Biochemist: Which surface of the target, a bacterial MoaD/ThiS family protein, does this antibody Fv cover?

The target sequence is: MKVEVSLYGSLARYLPEGTQGRTVVLDCPDGATVEQVIDQLGIPKPYPTMLLVNGIHADPDTPLNEGDPLALFPPLAGGYNGVPMPKTADCDE

The starting antibody is: VH: QVQLVQSGAEVKKPGASVKVSCKAFGYTNTFYAIHWVRQAPGQGLEWVGWISINNGIRRYAQKFQGRVTMTRDTSISTAYMELSRLRSDDTAVYYCARWDFGTNIGALDYWGQGTMVTVSS VL: DIQMTQSPSSVSASVGDRVTIACQASQSISIYLNWYQQRPGKAPQLLIYKASNLFSGVPSRFSGSGSGTDFTLTINSLQPEDFATYYCQQYYLELPTFGGGTKLEIK

Predicted complex (target, then binder):
């Protein structure tokens, strides 16, 4: 299956070389979990504190489906230049 | 049976490059990484870097950045590590080892037999 | 960068003894620590993952414990085949690092 992964903030450093923008499409076995996808990118522990699948908060052990969008955000303490973690999905509606 | 088999010993002069291969046997998928770890004579283990066999994503230890290149050829189940601008202190046994993304282990579970690289004038 | 300190650097013990090897991290690594055994002339082999989980096929005389900064590997009833160097490895940050090793010698 293919999963679209978007890395926000400081996590952009883990994007593969040559990636356009902040989004990469990864090939994964059917039923791969969020944490298994994260491990492919070489992102260290602890895992990002905000994990969104289809715009909904997910746990590391959440299984993924074909074409699922996965968004990863760094811990609030490690946010960009004092900018809060994105909560815009609820605010800008 | 899962097995990693590495290429044979190499003797090189300072300034040369070496490319070590690591062929995987008994694997049914590509959802893993190959880590490279070296050991100088009488010394401990030193992590060099890793490459994902699945997608080619790679990371190198800072010490080796700019001198190491890790590649893979999925058609023959083989990973490679190339180290350039060799120095005498690069003399070591170079191991490849597997990190399986599909398990909840999070460790190097299978290791190759090692490849001795000797750098001498 | 996380420094891993192993102690002792070497230990001599008799067959049947209980041996404890320590590994200390320079900052908390939670449970993200692995133990490897390297017999003379051989590649390393996985013993313990996630601080305390015994890898498949490893004898039950091996056990691991700890979290945070302090970890131990214990060998109950030491056997002759346990002659080896033991390495801890952290993988909490993006750059995995190994401890310096503990060489276990019989007698």
């Amino acid at each position: 299956m293919k999963v679209e992964v978007s890395l926000y903030g400081s996590l952009a450093r883990y994007l593969p070389e040559g990636t356009q923008g902040r989004t990469v499409v990864l090939d994964c076995p059917d039923g791969a979990t969020v944490e298994q996808v994260i491990d492919q990118l070489g992102i260290p522990k602890p895992y990002p504190t905000m994990l969104l699948v289809n715009g909904i908060h997910a746990d590391p052990d959440t299984p993924l489906n074909e074409g699922d969008p996965l968004a990863l955000f760094p811990p609030l303490a490690g946010g960009y230049n004092g900018v809060p973690m994105p909560k815009t999905a609820d605010c800008d509606e | 049976q899962v097995q990693l088999v590495q290429s044979g010993a190499e003797v090189k002069k300072p300034g040369a490059s070496v490319k070590v291969s690591c062929k995987a046997f008994g694997y049914t998928n590509t959802f893993y990484a190959i880590h490279w770890v070296r050991q100088a004579p009488g010394q401990g283990l030193e992590w060099v870097g890793w490459i994902s066999i699945n997608n080619g994503i790679r990371r190198y230890a800072q010490k080796f950045q700019g001198r190491v290149t890790m590649t893979r050829d999925t058609s023959i189940s083989t990973a490679y590590m190339e180290l350039s601008r060799l120095r005498s202190d690069d003399t070591a046994v170079y191991y490849c080892a597997r990190w399986d993304f599909g398990t909840n282990i999070g460790a190097l579970d299978y290791w190759g037999q090692g490849t001795m690289v000797t750098v001498s004038s | 960068d996380i420094q891993m300190t192993q102690s002792p650097s070497s230990v001599s013990a008799s067959v049947g003894d209980r041996v404890t090897i320590a590994c200390q991290a320079s900052q908390s690594i939670s449970i993200y620590l692995n133990w490897y055994q390297q017999r003379p002339g051989k590649a390393p082999q996985l013993l313990i993952y996630k601080a305390s989980n015994l890898f498949s096929g490893v004898p039950s005389r091996f056990s691991g414990s700890g979290s945070g900064t302090d970890f131990t590997l214990t060998i109950n009833s030491l056997q002759p085949e346990d002659f080896a160097t033991y390495y801890c490895q952290q993988y909490y940050l993006e750059l995995p690092t190994f401890g310096g090793g503990t060489k276990l010698e019989i007698k």

Structural biologist: It covers a helix rich in acidic and amide side chains, the edge of a strand, and nearby proline-rich loops. All structures and outcomes here are computed predictions, with no assay behind them. Numbering runs sequentially along each chain.

Biochemist: What happens in the first trial, heavy-chain Phe101Tyr/light-chain Tyr92Ile?

Structural biologist: Phe101, in CDR-H3, rests on target Asp39 and Gln40. Tyr92, in CDR-L3, lies against target Lys45 and Pro46 and shares a backbone hydrogen bond with Lys45. Predicted affinity falls sharply. No reliable pose emerges, so the contacts cannot tell us which mutation is responsible.

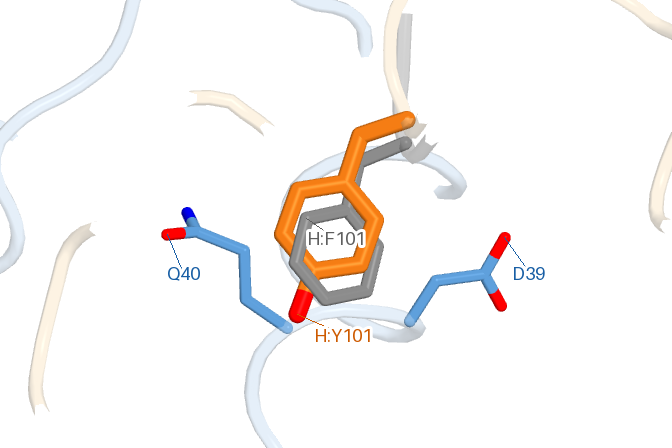
Heavy-chain Phe101Tyr is overlaid on the parent pose near target Asp39 and Gln40, with the old side chain gray, the new one orange and target residues blue. These views use one predicted model apiece and draw its polar contacts as dashes; only those that persist from model to model count as bonds in the text.

Biochemist: And heavy-chain Phe31Arg/Asn104Thr?

Structural biologist: Phe31, in CDR-H1, covers target Pro29, Gln36 and Gln40, while Asn104 in CDR-H3 grazes target Glu35. This is a much poorer predicted binder, and its placement is uncertain. Losing a ring against proline may hurt, but neither mutation is tested alone.

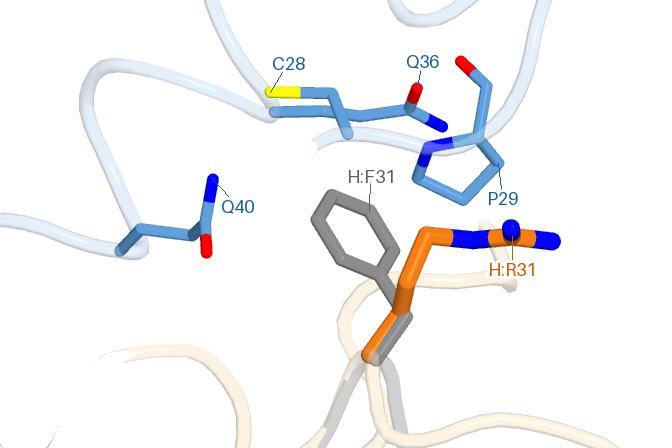
Heavy-chain Phe31Arg is overlaid on the parent pose beside target Cys28, Pro29, Gln36 and Gln40.

Biochemist: What about heavy-chain Gly102Ser/light-chain Leu95Gln?

Structural biologist: Gly102, in CDR-H3, hydrogen-bonds through its backbone to target Gln36; Leu95 in CDR-L3 has no lasting contact. The modelled interaction gets stronger, so this becomes the parent sequence, on which further mutations are made.

Ser102 keeps the bond and adds packing against target Pro29, while Gln95 stays out of contact. Heavy-chain Asn104 now bonds to target Glu35, and the Phe101 backbone to Gln36. Heavy-chain Phe31 trades target Gln36 and Gln40 for Asp27. Serine may steady the loop, being less flexible than glycine, though either mutation could contribute.

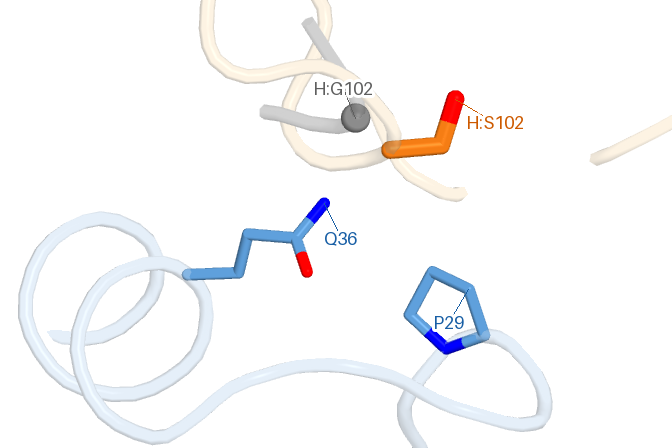
Heavy-chain Gly102Ser is shown with target Pro29 and Gln36.

Biochemist: How does heavy-chain Phe31Gly/Asn55Ile fare?

Structural biologist: Phe31 now lies along target Asp27, Cys28 and Pro29, and Asn55 in CDR-H2 brushes target Leu26 and Gln40. Computed binding goes down steeply. Ile55 settles against Leu26, but Gly31 holds nothing, the pose moves, and both newly gained hydrogen bonds disappear. The isoleucine contact probably cannot replace a broad aromatic surface.

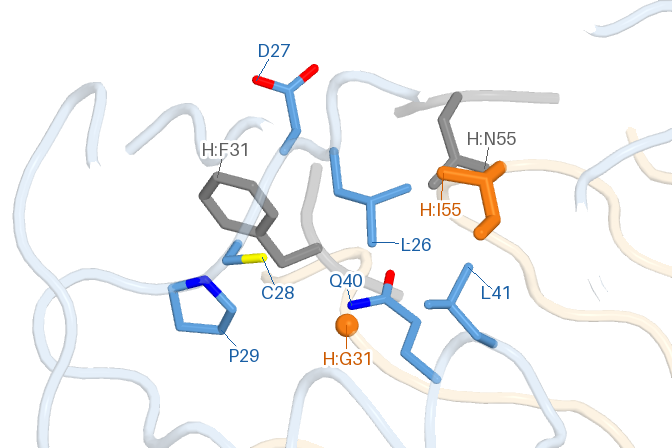
Heavy-chain Phe31Gly/Asn55Ile appears with target Leu26, Asp27, Cys28, Pro29, Gln40 and Leu41.

Biochemist: What does heavy-chain Gly106Lys do?

Structural biologist: This CDR-H3 glycine has no regular target partner. The mutation is predicted to diminish binding. Lysine forms salt bridges with target Glu35 and Asp39, but the antibody shifts. Despite some other gains, heavy-chain Phe31 leaves target Asp27 and Cys28, and heavy-chain Ile57 leaves target Leu41. Accommodating lysine seems to cost more than the charge pairing returns.

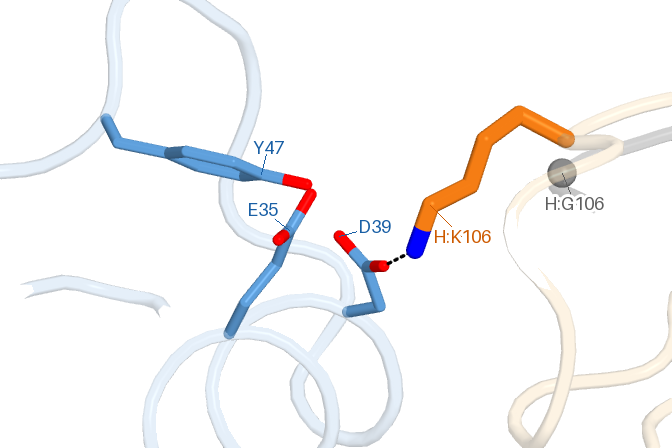
Heavy-chain Gly106Lys is drawn with target Glu35, Asp39 and Tyr47.

Biochemist: And light-chain Glu94Tyr?

Structural biologist: Glu94, in CDR-L3, forms a salt bridge with target Arg13, hydrogen-bonds to Tyr14, and nestles against Tyr14 and Pro44. The modelled interaction gets far weaker. Tyrosine keeps only the Pro44 contact, presumably because a bulky neutral ring cannot substitute for a carboxylate serving two polar partners.

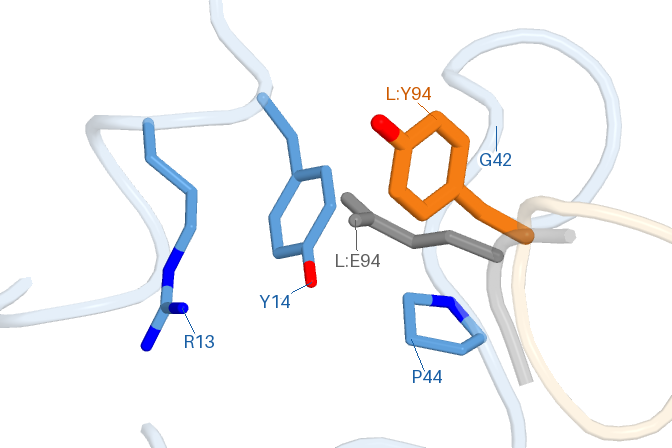
Light-chain Glu94Tyr is shown among target Arg13, Tyr14, Gly42 and Pro44.

Biochemist: What comes of heavy-chain Arg58Lys/light-chain Leu93Ser?

Structural biologist: Arg58 in CDR-H2 makes no persistent contact, and Leu93 in CDR-L3 skims target Pro44 and Lys45. Predicted affinity is essentially unchanged, and the parent sequence stays. Lys58 remains unengaged and Ser93 just reaches Pro44, suggesting that neither original side chain contributes much.

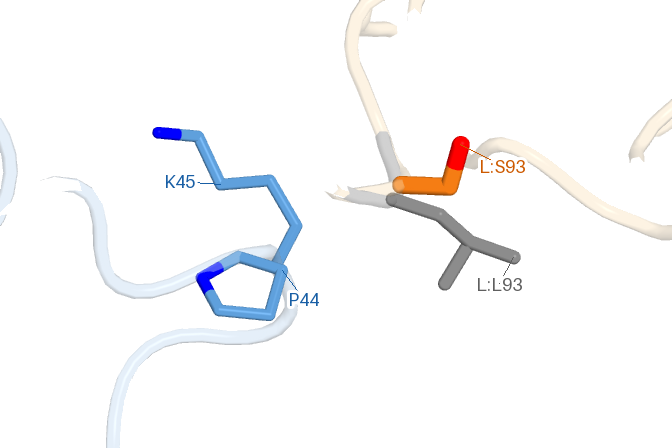
Light-chain Leu93Ser appears beside target Pro44 and Lys45.

Biochemist: How about heavy-chain Phe101Tyr/light-chain Tyr92Arg?

Structural biologist: Phe101 contacts target Gln36, Asp39 and Gln40; Tyr92 holds target Lys45 and Pro46. Computed binding goes down markedly. Yet those contacts survive, Arg92 adds a hydrogen bond to the Pro46 backbone, and light-chain Lys50 pairs with target Glu35. Heavy-chain Ile57 and Asn104 do lose target Leu41 and Glu35, but the contacts don't explain so large a drop. As in the first trial, either position could be responsible.

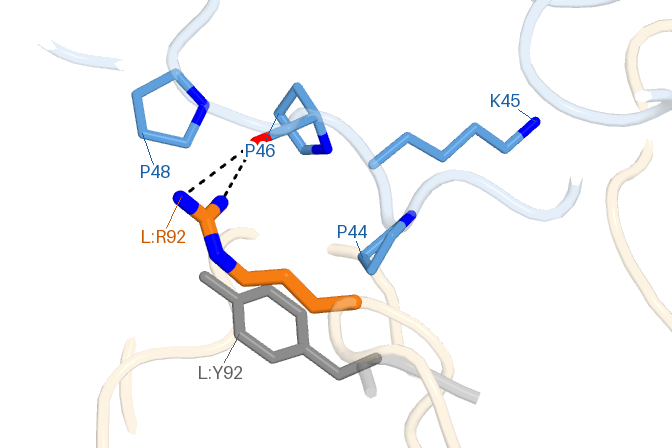
Light-chain Tyr92Arg is drawn with target Pro44, Lys45, Pro46 and Pro48.

Biochemist: What happens with heavy-chain Arg59Leu?

Structural biologist: Arg59, in CDR-H2, donates a hydrogen bond to the backbone of target Leu41. Predicted affinity falls. Leucine finds no stable contact and the pose changes, plausibly because it lacks arginine's reach and polar tip.

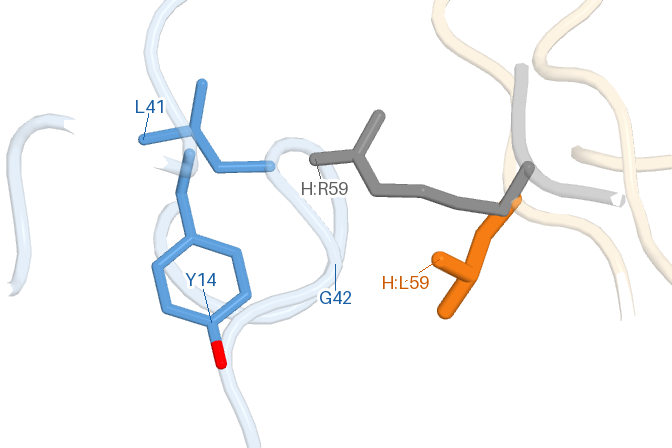
Heavy-chain Arg59Leu is shown near target Tyr14, Leu41 and Gly42.

Biochemist: And heavy-chain Arg59Met?

Structural biologist: It replaces the same arginine bonded to target Leu41, and is also a poorer predicted binder. Methionine only brushes target Tyr14. Neither replacement can donate a side-chain hydrogen bond, so length and flexibility alone appear insufficient.

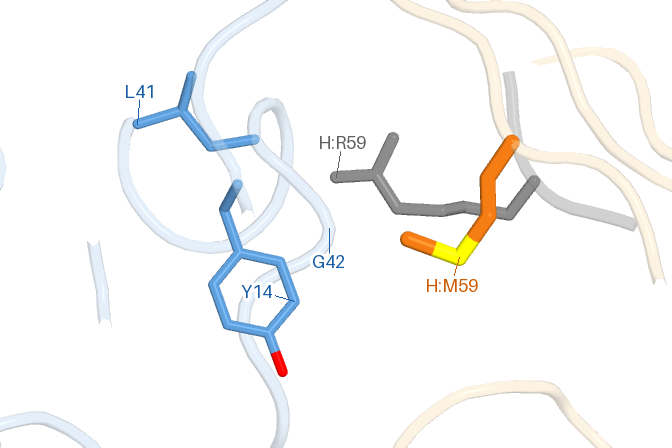
Heavy-chain Arg59Met is shown near target Tyr14, Leu41 and Gly42.

Biochemist: What about light-chain Tyr32Val?

Structural biologist: This CDR-L1 tyrosine leans on target Lys45. The mutation is predicted to diminish binding greatly, leaving no dependable pose. An aromatic ring can cushion lysine's long hydrocarbon stem, and valine may be too short to do that.

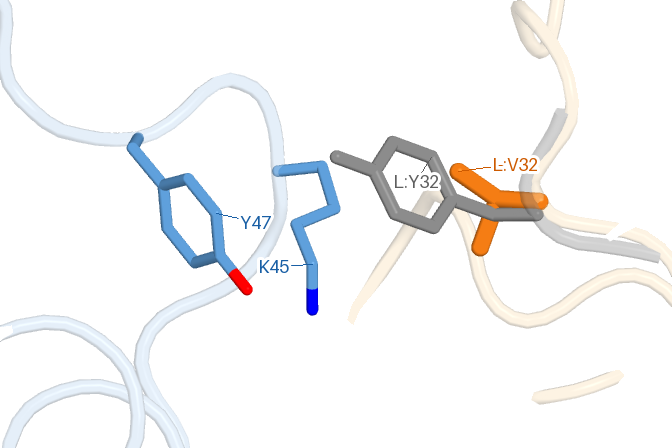
Light-chain Tyr32Val is overlaid on the parent pose with target Lys45 and Tyr47.

Biochemist: How does light-chain Tyr91Leu/Leu93Ser fare?

Structural biologist: Both CDR-L3 residues touch target Lys45 lightly, and Leu93 also grazes Pro44. Predicted affinity rises, and both mutations enter the parent sequence. Leu91 and Ser93 make only glancing contacts, with Lys45 and Pro44 respectively. Heavy-chain Trp99 gains packing against target Asp39, while heavy-chain Phe101 and Asn104 lose their bonds to target Gln36 and Glu35.

The contacts offer no clear explanation, though smaller side chains might let neighbouring loops settle. Leu93Ser was part of a neutral pair earlier, which hints at Tyr91Leu without isolating it.

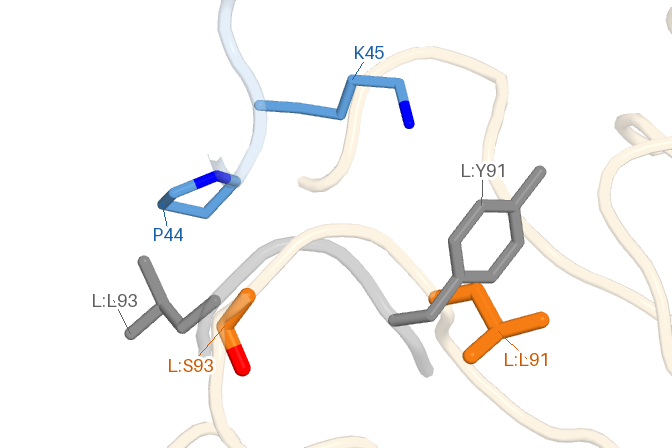
Light-chain Tyr91Leu/Leu93Ser appears with target Pro44 and Lys45.

Biochemist: What does heavy-chain Phe31His/light-chain Glu94Pro do?

Structural biologist: Phe31 covers target Asp27 through Pro29, and Glu94 engages target Arg13, Tyr14 and Pro44. The modelled interaction gets weaker. His31 retains the packing and adds hydrogen bonds to Asp27 and the Cys28 backbone. Pro94 sits against target Gly42, Ile43 and Pro44 but gives up Arg13 and Tyr14, and light-chain Tyr92 loses its backbone bond to target Lys45. The light-chain losses probably outweigh the heavy-chain gains.

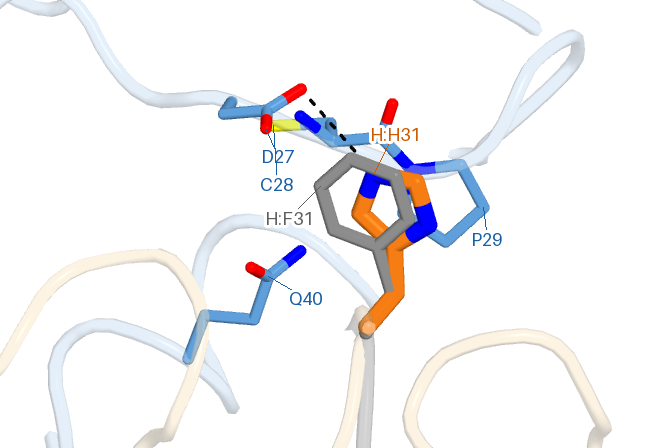
Heavy-chain Phe31His is drawn with target Asp27, Cys28, Pro29 and Gln40.

Biochemist: And heavy-chain Trp99Tyr?

Structural biologist: Trp99, in CDR-H3, rests against target Asp39. Computed binding goes up, and the mutation joins the parent sequence. Tyrosine preserves that packing and adds a hydrogen bond to Asp39, although heavy-chain Thr103 loses a backbone bond to target Gln36. A ring tipped with a hydroxyl likely suits this carboxylate better than the larger indole does.

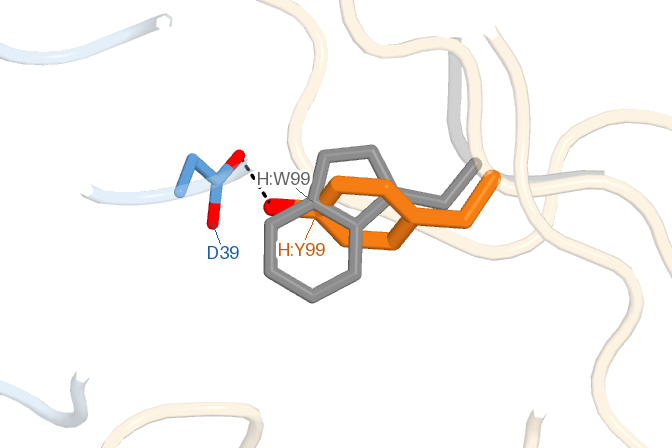
Heavy-chain Trp99Tyr is shown beside target Asp39.

Biochemist: What comes of heavy-chain Asn104Asp/light-chain Glu94Tyr?

Structural biologist: Asn104 now hydrogen-bonds to target Gln36, and Glu94 still holds target Arg13, Tyr14 and Pro44. Predicted affinity falls a long way. Tyr94 again keeps only Pro44, while Asp104 puts a negative charge near target Glu35. Repulsion may add to the damage, but Glu94Tyr was already very costly alone.

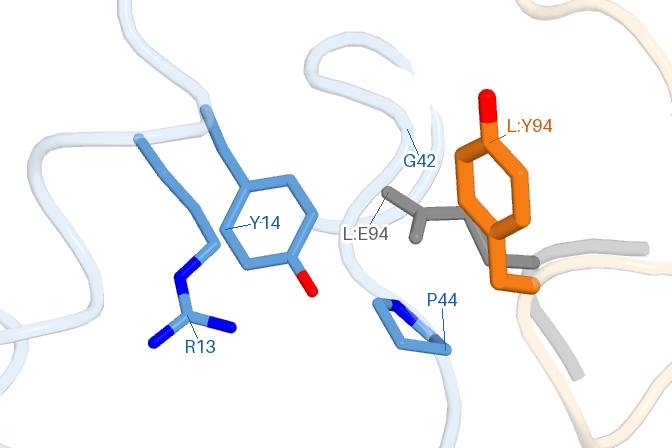
Light-chain Glu94Tyr appears with target Arg13, Tyr14, Gly42 and Pro44.

Biochemist: How about heavy-chain Tyr99Asp/light-chain Glu94Ser?

Structural biologist: Tyr99 presses on and bonds to target Asp39, while Glu94 has the same three partners. The variant is a poorer predicted binder. Asp99 loses contact, perhaps repelled by Asp39, and Ser94 merely skims target Tyr14, Gly42 and Pro44. Either loss could matter. The variants with serine or proline at light-chain 94 suffer less than those with tyrosine, so bulk may carry an extra penalty, though accompanying mutations blur that comparison.

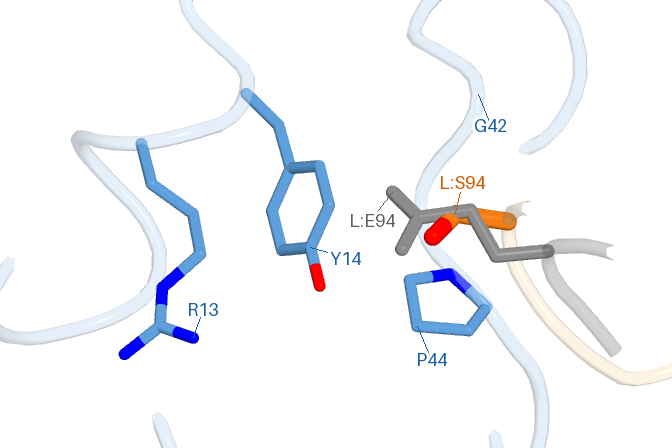
Light-chain Glu94Ser is drawn with target Arg13, Tyr14, Gly42 and Pro44.

Biochemist: Which design comes out best overall?

Structural biologist: The one carrying heavy-chain Trp99Tyr/Gly102Ser and light-chain Tyr91Leu/Leu93Ser/Leu95Gln. It is a far better predicted binder than the start, with a confidently modelled interface.

Its sequence is: VH: QVQLVQSGAEVKKPGASVKVSCKAFGYTNTFYAIHWVRQAPGQGLEWVGWISINNGIRRYAQKFQGRVTMTRDTSISTAYMELSRLRSDDTAVYYCARYDFSTNIGALDYWGQGTMVTVSS VL: DIQMTQSPSSVSASVGDRVTIACQASQSISIYLNWYQQRPGKAPQLLIYKASNLFSGVPSRFSGSGSGTDFTLTINSLQPEDFATYYCQQLYSEQPTFGGGTKLEIK

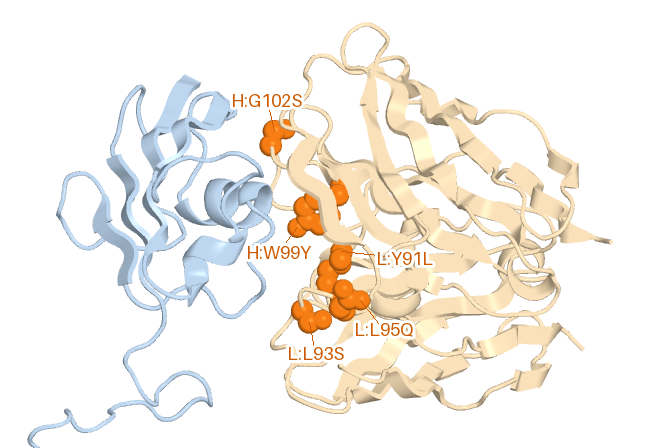
The whole final complex shows the target in pale blue and the binder in pale orange, with side chains that differ from the start as orange spheres.

Biochemist: So what does this target want from a binder?

Structural biologist: Along the target's acidic helix, the predictions favor aromatic packing and neutral hydrogen bonds from the heavy chain: Tyr99 on Asp39, Phe101 over Asp39 and Gln40, Asn104 at Gln36 and Asn54 at Gln40. Around target Pro29, they favor a ring at heavy-chain 31 and a small serine at 102. At the helix end, they prefer a long donor, heavy-chain Arg59, for the target Leu41 backbone. Nearby, heavy-chain Trp50 covers target Gly42, and Ile57 covers target Pro16 and Leu41.

In the light chain, they favor glutamate at 94 for target Arg13 and Tyr14, and tyrosines at 32 and 92 against target Lys45, with Tyr32 also bonding to target Tyr47. Light-chain 91 and 93 accept smaller residues.

The predictions argue against removing that glutamate, stripping the rings from heavy-chain 31 or light-chain 32, making heavy-chain 59 hydrophobic, or putting lysine at heavy-chain 106. Acids facing target Glu35 and Asp39 also look unfavorable, though they appear only in paired mutations. Here, an added salt bridge or hydrogen bond does not reliably raise predicted affinity when existing contacts are lost along the way.